Design review: a nanobody against the Mobiluncus ribonuclease P protein

The target is the protein component of ribonuclease P, the enzyme that trims precursor tRNAs, from Mobiluncus; the sequence may cover just one domain.

Target sequence: MLAKANRLTRAQDFRQAMREGCHAHCHNMVFHQYLGNGSEPARIGFVVAKRFVKHATGRNLVKRRLRHLVRDRITEFPAGSLNVFYAKAGIAEVDYPQLENQIQILLRKMAHKQHGDRDFVSPSRSC

Starting nanobody (VHH): DVQLVESGGGLVQPGGSLRLSCAASESGARLYTVAWYRQGPGEQRELVAVIMYSGDADYADSVKGRFTISRDNAKNMVYLLMSNLRPEDTAVYYCNRSPNAPWGQGTQVTVSS

This is the structural model for those sequences.
Amino acid sequence: MLAKANRLTRAQDFRQAMREGCHAHCHNMVFHQYLGNGSEPARIGFVVAKRFVKHATGRNLVKRRLRHLVRDRITEFPAGSLNVFYAKAGIAEVDYPQLENQIQILLRKMAHKQHGDRDFVSPSRSC
Amino acid sequence: DVQLVESGGGLVQPGGSLRLSCAASESGARLYTVAWYRQGPGEQRELVAVIMYSGDADYADSVKGRFTISRDNAKNMVYLLMSNLRPEDTAVYYCNRSPNAPWGQGTQVTVSS
Repeated sequence: MLAKANRLTRAQDFRQAMREGCHAHCHNMVFHQYLGNGSEPARIGFVVAKRFVKHATGRNLVKRRLRHLVRDRITEFPAGSLNVFYAKAGIAEVDYPQLENQIQILLRKMAHKQHGDRDFVSPSRSC
Repeated sequence: DVQLVESGGGLVQPGGSLRLSCAASESGARLYTVAWYRQGPGEQRELVAVIMYSGDADYADSVKGRFTISRDNAKNMVYLLMSNLRPEDTAVYYCNRSPNAPWGQGTQVTVSS
């Protein structure tokens, strides 16, 4: 399970990550990150819409897999950051090794964008 | 946040190589994601390469195929191997954990015939 201190729970924090953060795309997810300047633990949240995964049990399964993968990689998230993984079409059909690979790709792309921030208009890149 | 210390710069001919090193200035701070940057004369600081704790890395287009970022987590060190150097690579090189963290002094790399 993802530690309580690392959970994004407030609606305003989801909005801040998605509206004011950078984003990176992969086949089945969009990753949003607002890079703060504090020292508190990174917070991570997950969005799985009904239009992509019809049943609540399926949505909960997807979220559980993502939380597990993020927990194992918590050191890759900057302190003070607000992070949202937004699931897209096909997410329920992705096997665990491929889901893991997409997470790693998204984290690498985001690190590049946040450290190379020369222009706030960031083009989306495929995985 | 701890300041990082850059070393390994110097004067080198075009086509030459250098390896830069990045270390924490004092004990205790484990390096996670680290990036190398450079600032040429009269220019803004720009990203060169970034490496995650896992060793996964990415590069600016201008240095792909010539530069390699690496790390030794046991020694808490990050490196930048620069090969096939060009005059336009002349800059002060910096490493940092975040664009918001304190910057070090940098290390000068000069590529000149």

Numbering is sequential along each chain, not by an antibody scheme. The site includes the target's helical residues Thr75 and Glu76, a helical stretch from Leu107 to His115, and neighbouring loops. The binder meets it with all three CDRs and part of the framework.

Every structure and outcome here is a computed prediction, not a laboratory measurement. Each candidate is made from and compared with the reference, the best design so far.

Candidate 1. Tyr32Asn on the binder: predicted binding is about level with the reference. In CDR1, tyrosine packs against the target's Thr75, and so does asparagine, suggesting that this contact needs no aromatic ring. Tyr32 stays.

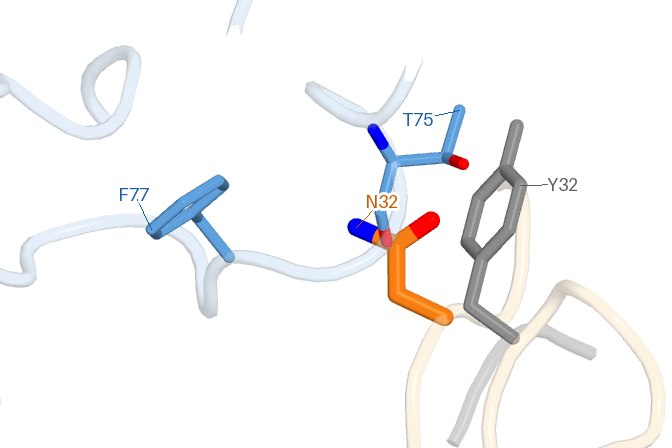
Tyr32Asn beside target Thr75 and Phe77, with the old side chain gray, the new one orange and target residues blue. Throughout, dashed lines are the polar contacts of just the one model drawn; some don't hold up in repeat predictions, and the text doesn't count them.

Candidate 2. Binding is evaluated for Tyr32Arg, Tyr53Met and Ala57Leu, which together hurt it badly in the prediction. In the reference, Tyr32 lies against target Thr75, while in CDR2 Tyr53 makes a backbone hydrogen bond to Glu76 and Ala57 grazes Arg108. The candidate has no reliable placement, and no single mutation can be blamed. All three are dropped.

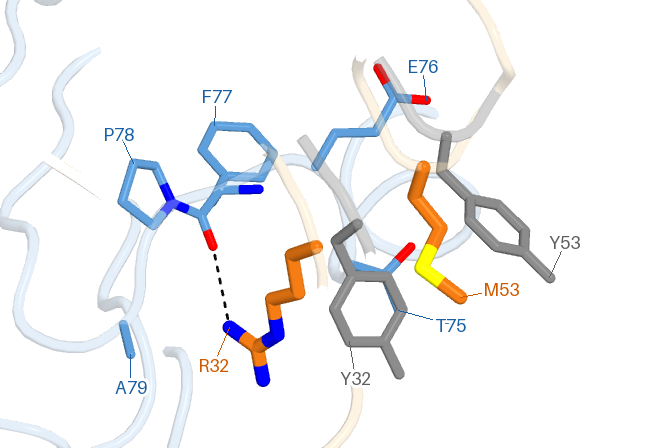
Tyr32Arg and Tyr53Met with target Thr75, Glu76, Phe77, Pro78 and Ala79.

Candidate 3. Introduce Tyr53Gly and what you get is a decline in predicted binding, with an uncertain pose. Glycine could in principle keep the backbone hydrogen bond to target Glu76, but its flexibility may loosen the loop that presents it. Tyr53 stays.

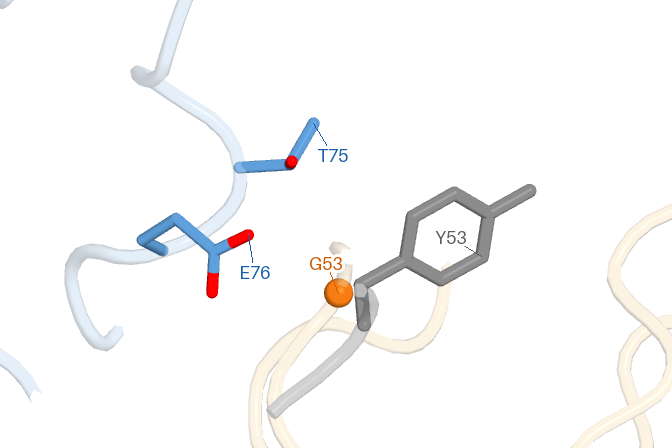
Tyr53Gly near target Thr75 and Glu76.

Candidate 4. Tyr59Ser on the binder: modelled binding is down against the reference. This CDR2 tyrosine only brushes target His112, so direct contacts do not explain why the serine variant lacks a dependable pose. The mutation is discarded.

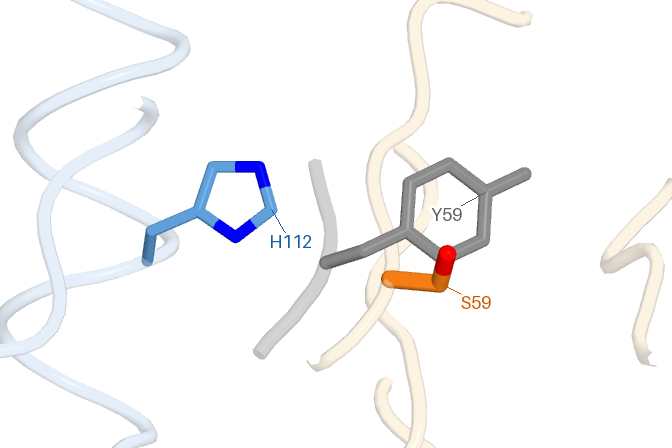
Tyr59Ser near target His112.

Candidate 5. Tyr32Ile, Asp58Lys and Arg97Tyr are evaluated together and sharply reduce predicted binding, leaving the placement unresolved. In the reference, Tyr32 touches target Thr75, and Arg97 in CDR3 hardly reaches His115. Asp58 in CDR2 packs against Arg108 and hydrogen-bonds to His112. Lysine there could repel Arg108, though its effect is not isolated. None is kept.

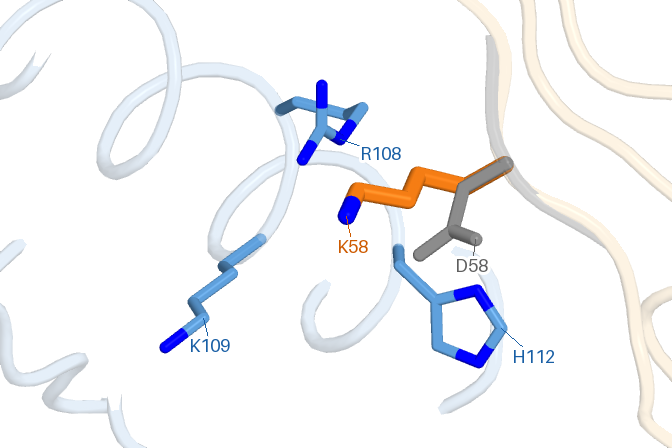
Asp58Lys laid onto the earlier design's pose, with target Arg108, Lys109 and His112.

Candidate 6. Introduce Asn100Ser and the result is a steep fall in predicted binding. The CDR3 asparagine hydrogen-bonds to the backbone of target Gly36. Serine may be too short to do the same, although the new pose is too uncertain to confirm this. Asn100 stays.

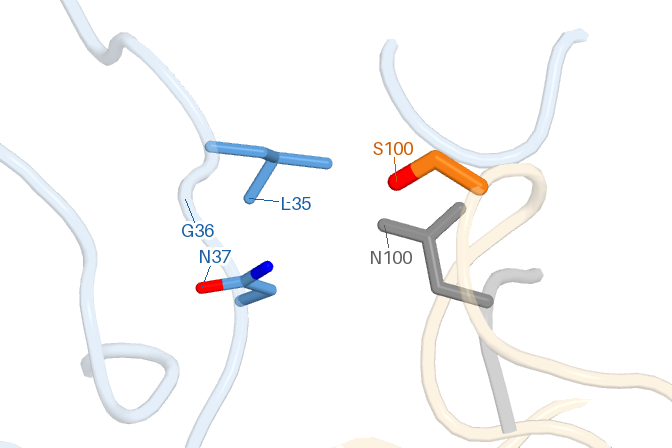
Asn100Ser with target Leu35, Gly36 and Asn37.

Candidate 7. Ser54Thr, Ser98Ala and Asn100Asp on the binder: computed binding is far below the reference, with no trustworthy pose. Ser54 in CDR2 makes a backbone hydrogen bond to target Glu76, and Ser98 in CDR3 skims His115. Aspartate lacks the amide donor that Asn100 may offer the Gly36 backbone, but the other mutations could also contribute. The set is dropped.

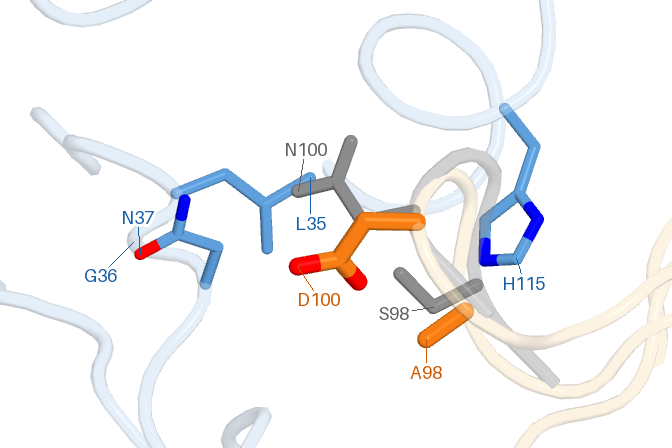
Asn100Asp and Ser98Ala laid onto the earlier design's pose, with target Leu35, Gly36, Asn37 and His115.

Candidate 8. Binding is evaluated for Asp56Ser, which is predicted neither to help nor to hurt much. The CDR2 aspartate packs and forms a salt bridge with target Arg108, whereas serine makes only marginal contact. The bridge appears dispensable, perhaps because water competes for these charges. Asp56 stays.

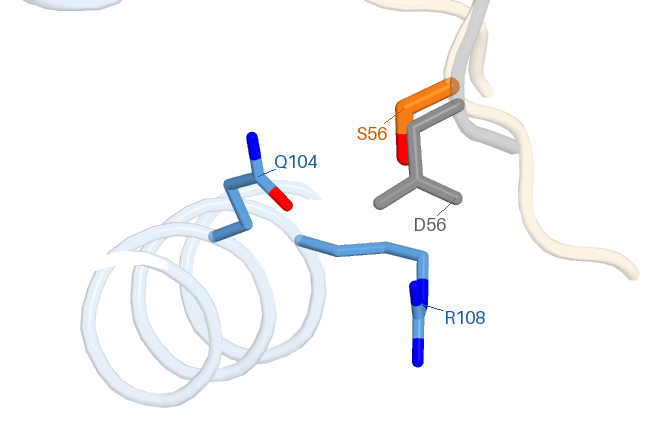
Asp56Ser near target Gln104 and Arg108.

Candidate 9. Introduce Asp58Gln and predicted binding declines, with no settled pose. Glutamine is longer and neutral, so it may spoil both the hydrogen bond to target His112 and the attraction to Arg108. Of the two nearby aspartates, Asp58 looks the more important, and it is retained.

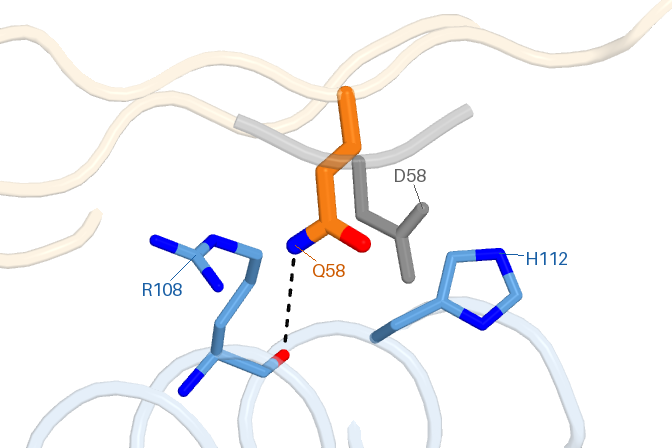
Asp58Gln with target Arg108 and His112.

Candidate 10. Met52Leu, Tyr53Arg and Ser98Asn on the binder: predicted binding is up on the reference. In CDR2, Leu52 keeps methionine's packing against target Glu76 and Leu107 but loses Arg108. Arg53 preserves the backbone hydrogen bond to Glu76 and adds packing on Thr75, and its charge may suit the acidic Glu76. Asn98 hydrogen-bonds to the Gly36 backbone, where serine merely grazed His115. The credit cannot be divided, and all three enter the new reference.

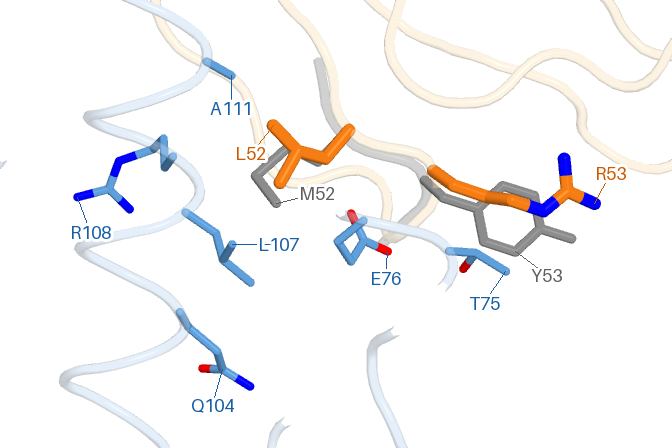
Met52Leu and Tyr53Arg with target Thr75, Glu76, Gln104, Leu107, Arg108 and Ala111.

Candidate 11. Leu52Phe, Arg53Leu and Pro99Val are evaluated together and greatly weaken predicted binding. They replace the side chains that meet target Glu76 and Leu107, Thr75, and Leu35 and His115, respectively. Phenylalanine might crowd the space that leucine fills, but without a credible pose or separate variants this is conjecture. The reference stands.

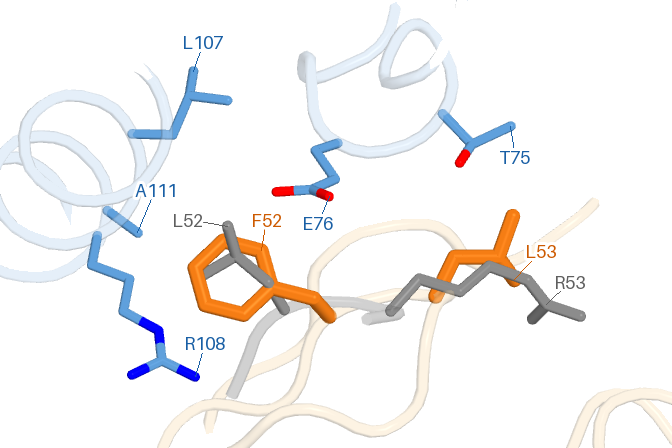
Leu52Phe and Arg53Leu with target Thr75, Glu76, Leu107, Arg108 and Ala111.

Candidate 12. Introduce Thr33Ser and what you get is better predicted binding. In CDR1, threonine packs against target His115, while serine hydrogen-bonds to it; removing the methyl group may let the hydroxyl align. Binder Tyr32 gains packing on Phe77 and Pro78, and framework Tyr37 gains a hydrogen bond to the His115 backbone, although Pro99 loses Leu35. Ser33 is carried forward.

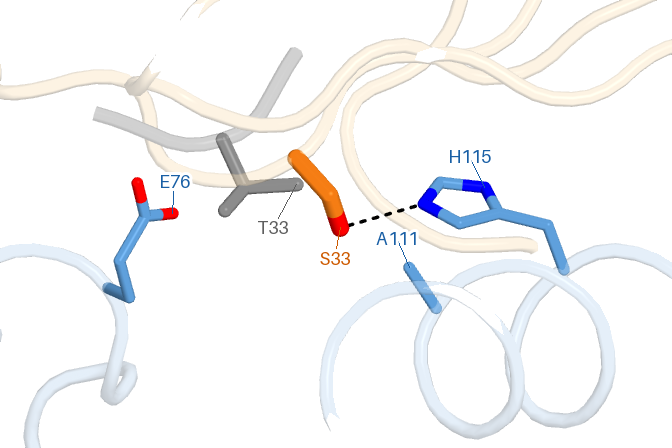
Thr33Ser with target Glu76, Ala111 and His115.

Candidate 13. Val34Gln on the binder: modelled binding is far down against the reference. Either CDR1 side chain has only a glancing contact with target His115, but binder Leu52 loses its packing on Ala111. This position usually faces a nanobody's core, so a polar residue may disturb the support for the loops. Val34 stays.

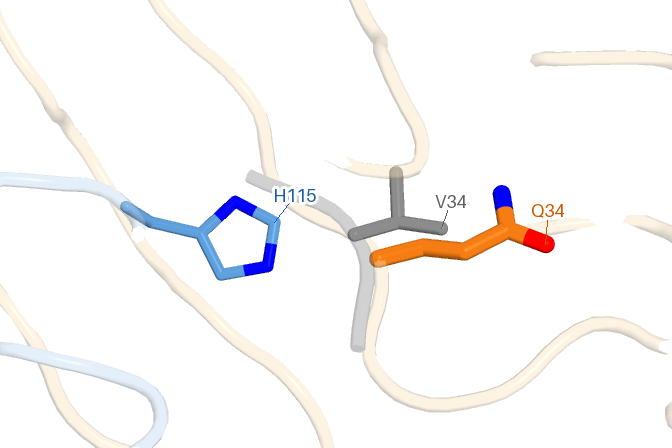
Val34Gln near target His115.

Candidate 14. Binding is evaluated for Ser33Thr, Leu52Phe and Arg53Tyr, which together are predicted to hurt it severely, with no reliable pose. Threonine reverses the gain that came with the hydrogen bond to target His115, and tyrosine restores a residue that lacked Arg53's packing on Thr75. Phenylalanine again replaces Leu52, which now lies against Glu76, Leu107, Arg108 and Ala111, but its own effect is still not isolated. None is kept.

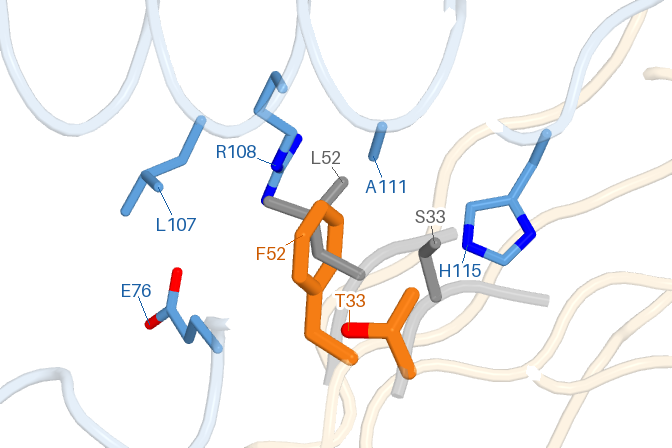
Leu52Phe and Ser33Thr with target Glu76, Leu107, Arg108, Ala111 and His115.

Candidate 15. Introduce Asn98Thr and predicted binding drops a long way, leaving the pose in doubt. In the current reference, Asn98 only brushes target His115, so its contacts offer little explanation. Serine and asparagine both allow a pose here, and threonine's branch next to the backbone may distort CDR3. Asn98 stays.

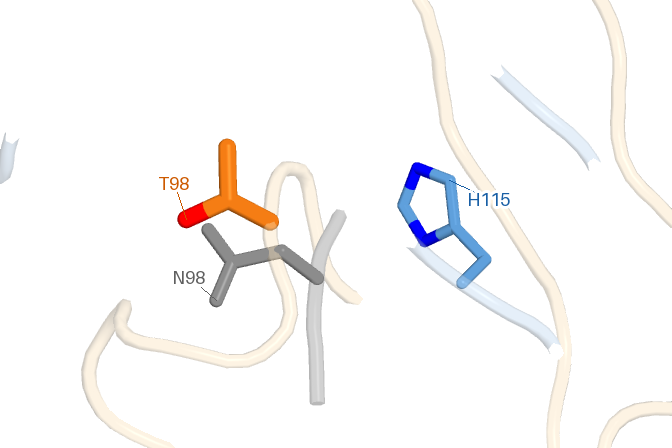
Asn98Thr near target His115.

Candidate 16. Ala35Val, Leu52Thr and Pro99Asn on the binder: computed binding is much lower than the reference, and the placement is unclear. Ala35 in CDR1 packs on target His115, where valine may be too bulky. Threonine and asparagine put polar groups where Leu52 meets Leu107 and Ala111 and where Pro99 meets Gln114 and His115. Any of these could be responsible, and all are dropped.

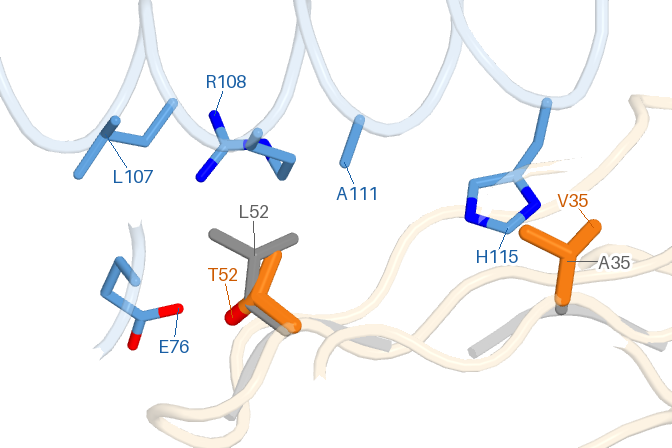
Leu52Thr and Ala35Val laid onto the earlier design's pose, with target Glu76, Leu107, Arg108, Ala111 and His115.

Candidate 17. Binding is evaluated for Pro99Ile, which improves it in the prediction. Isoleucine keeps proline's packing on target Gln114 and His115, extends it to Gly116, and forms a backbone-to-backbone hydrogen bond with Gln114, plausibly through the amide hydrogen that proline lacks. Binder Ser33 and Ala57 gain backbone hydrogen bonds to His115 and Arg108, respectively, and Asn98 packs on Leu35. Binder Leu47 and Val50 lose His115, and Val50 also loses Ala111. Ile99 is kept.

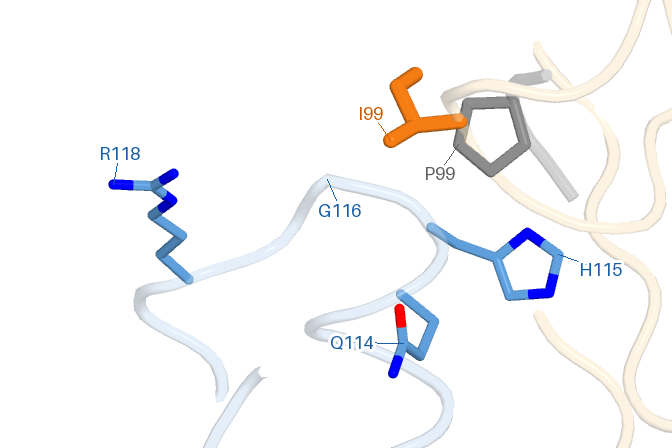
Pro99Ile with target Gln114, His115, Gly116 and Arg118.

Candidate 17 is the best design overall, carrying Thr33Ser, Met52Leu, Tyr53Arg, Ser98Asn and Pro99Ile. Its predicted binding is far better than that of the starting design, and its interface is modelled with confidence.

Final sequence: DVQLVESGGGLVQPGGSLRLSCAASESGARLYSVAWYRQGPGEQRELVAVILRSGDADYADSVKGRFTISRDNAKNMVYLLMSNLRPEDTAVYYCNRNINAPWGQGTQVTVSS

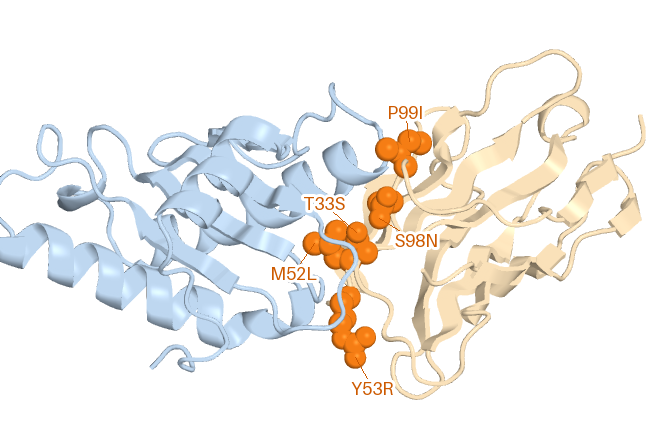
The whole final complex, with the target pale blue, the binder pale orange and the side chains that differ from the start as orange spheres.

The predictions favor a binder built around the target's His115, with a small hydroxyl at binder position 33, alanine packing at 35 and a hydrogen-bonding tyrosine at 37. Beside them, isoleucine at 99 supplies both nonpolar packing and a backbone partner for target Gln114. Along the same helix, leucine at 52 covers target Leu107, Arg108 and Ala111, while aspartate at 58 forms a salt bridge with Arg108 and a hydrogen bond with His112. Target Glu76 takes backbone hydrogen bonds from binder Arg53 and Ser54, and Tyr32 covers the adjoining Thr75, Phe77 and Pro78.

Asparagine at binder position 32 and serine at 56 are each tolerated in the starting design. The predictions disfavor glycine at 53, glutamine at 34 or 58, serine at 59 or 100, and threonine at 98. Phenylalanine or threonine at 52 and lysine at 58 are suspect, though seen only in combinations. Light contact with the target is no sign that a position is free to change: the modelled complex is sensitive to substitutions at Val34, Tyr59 and Asn98.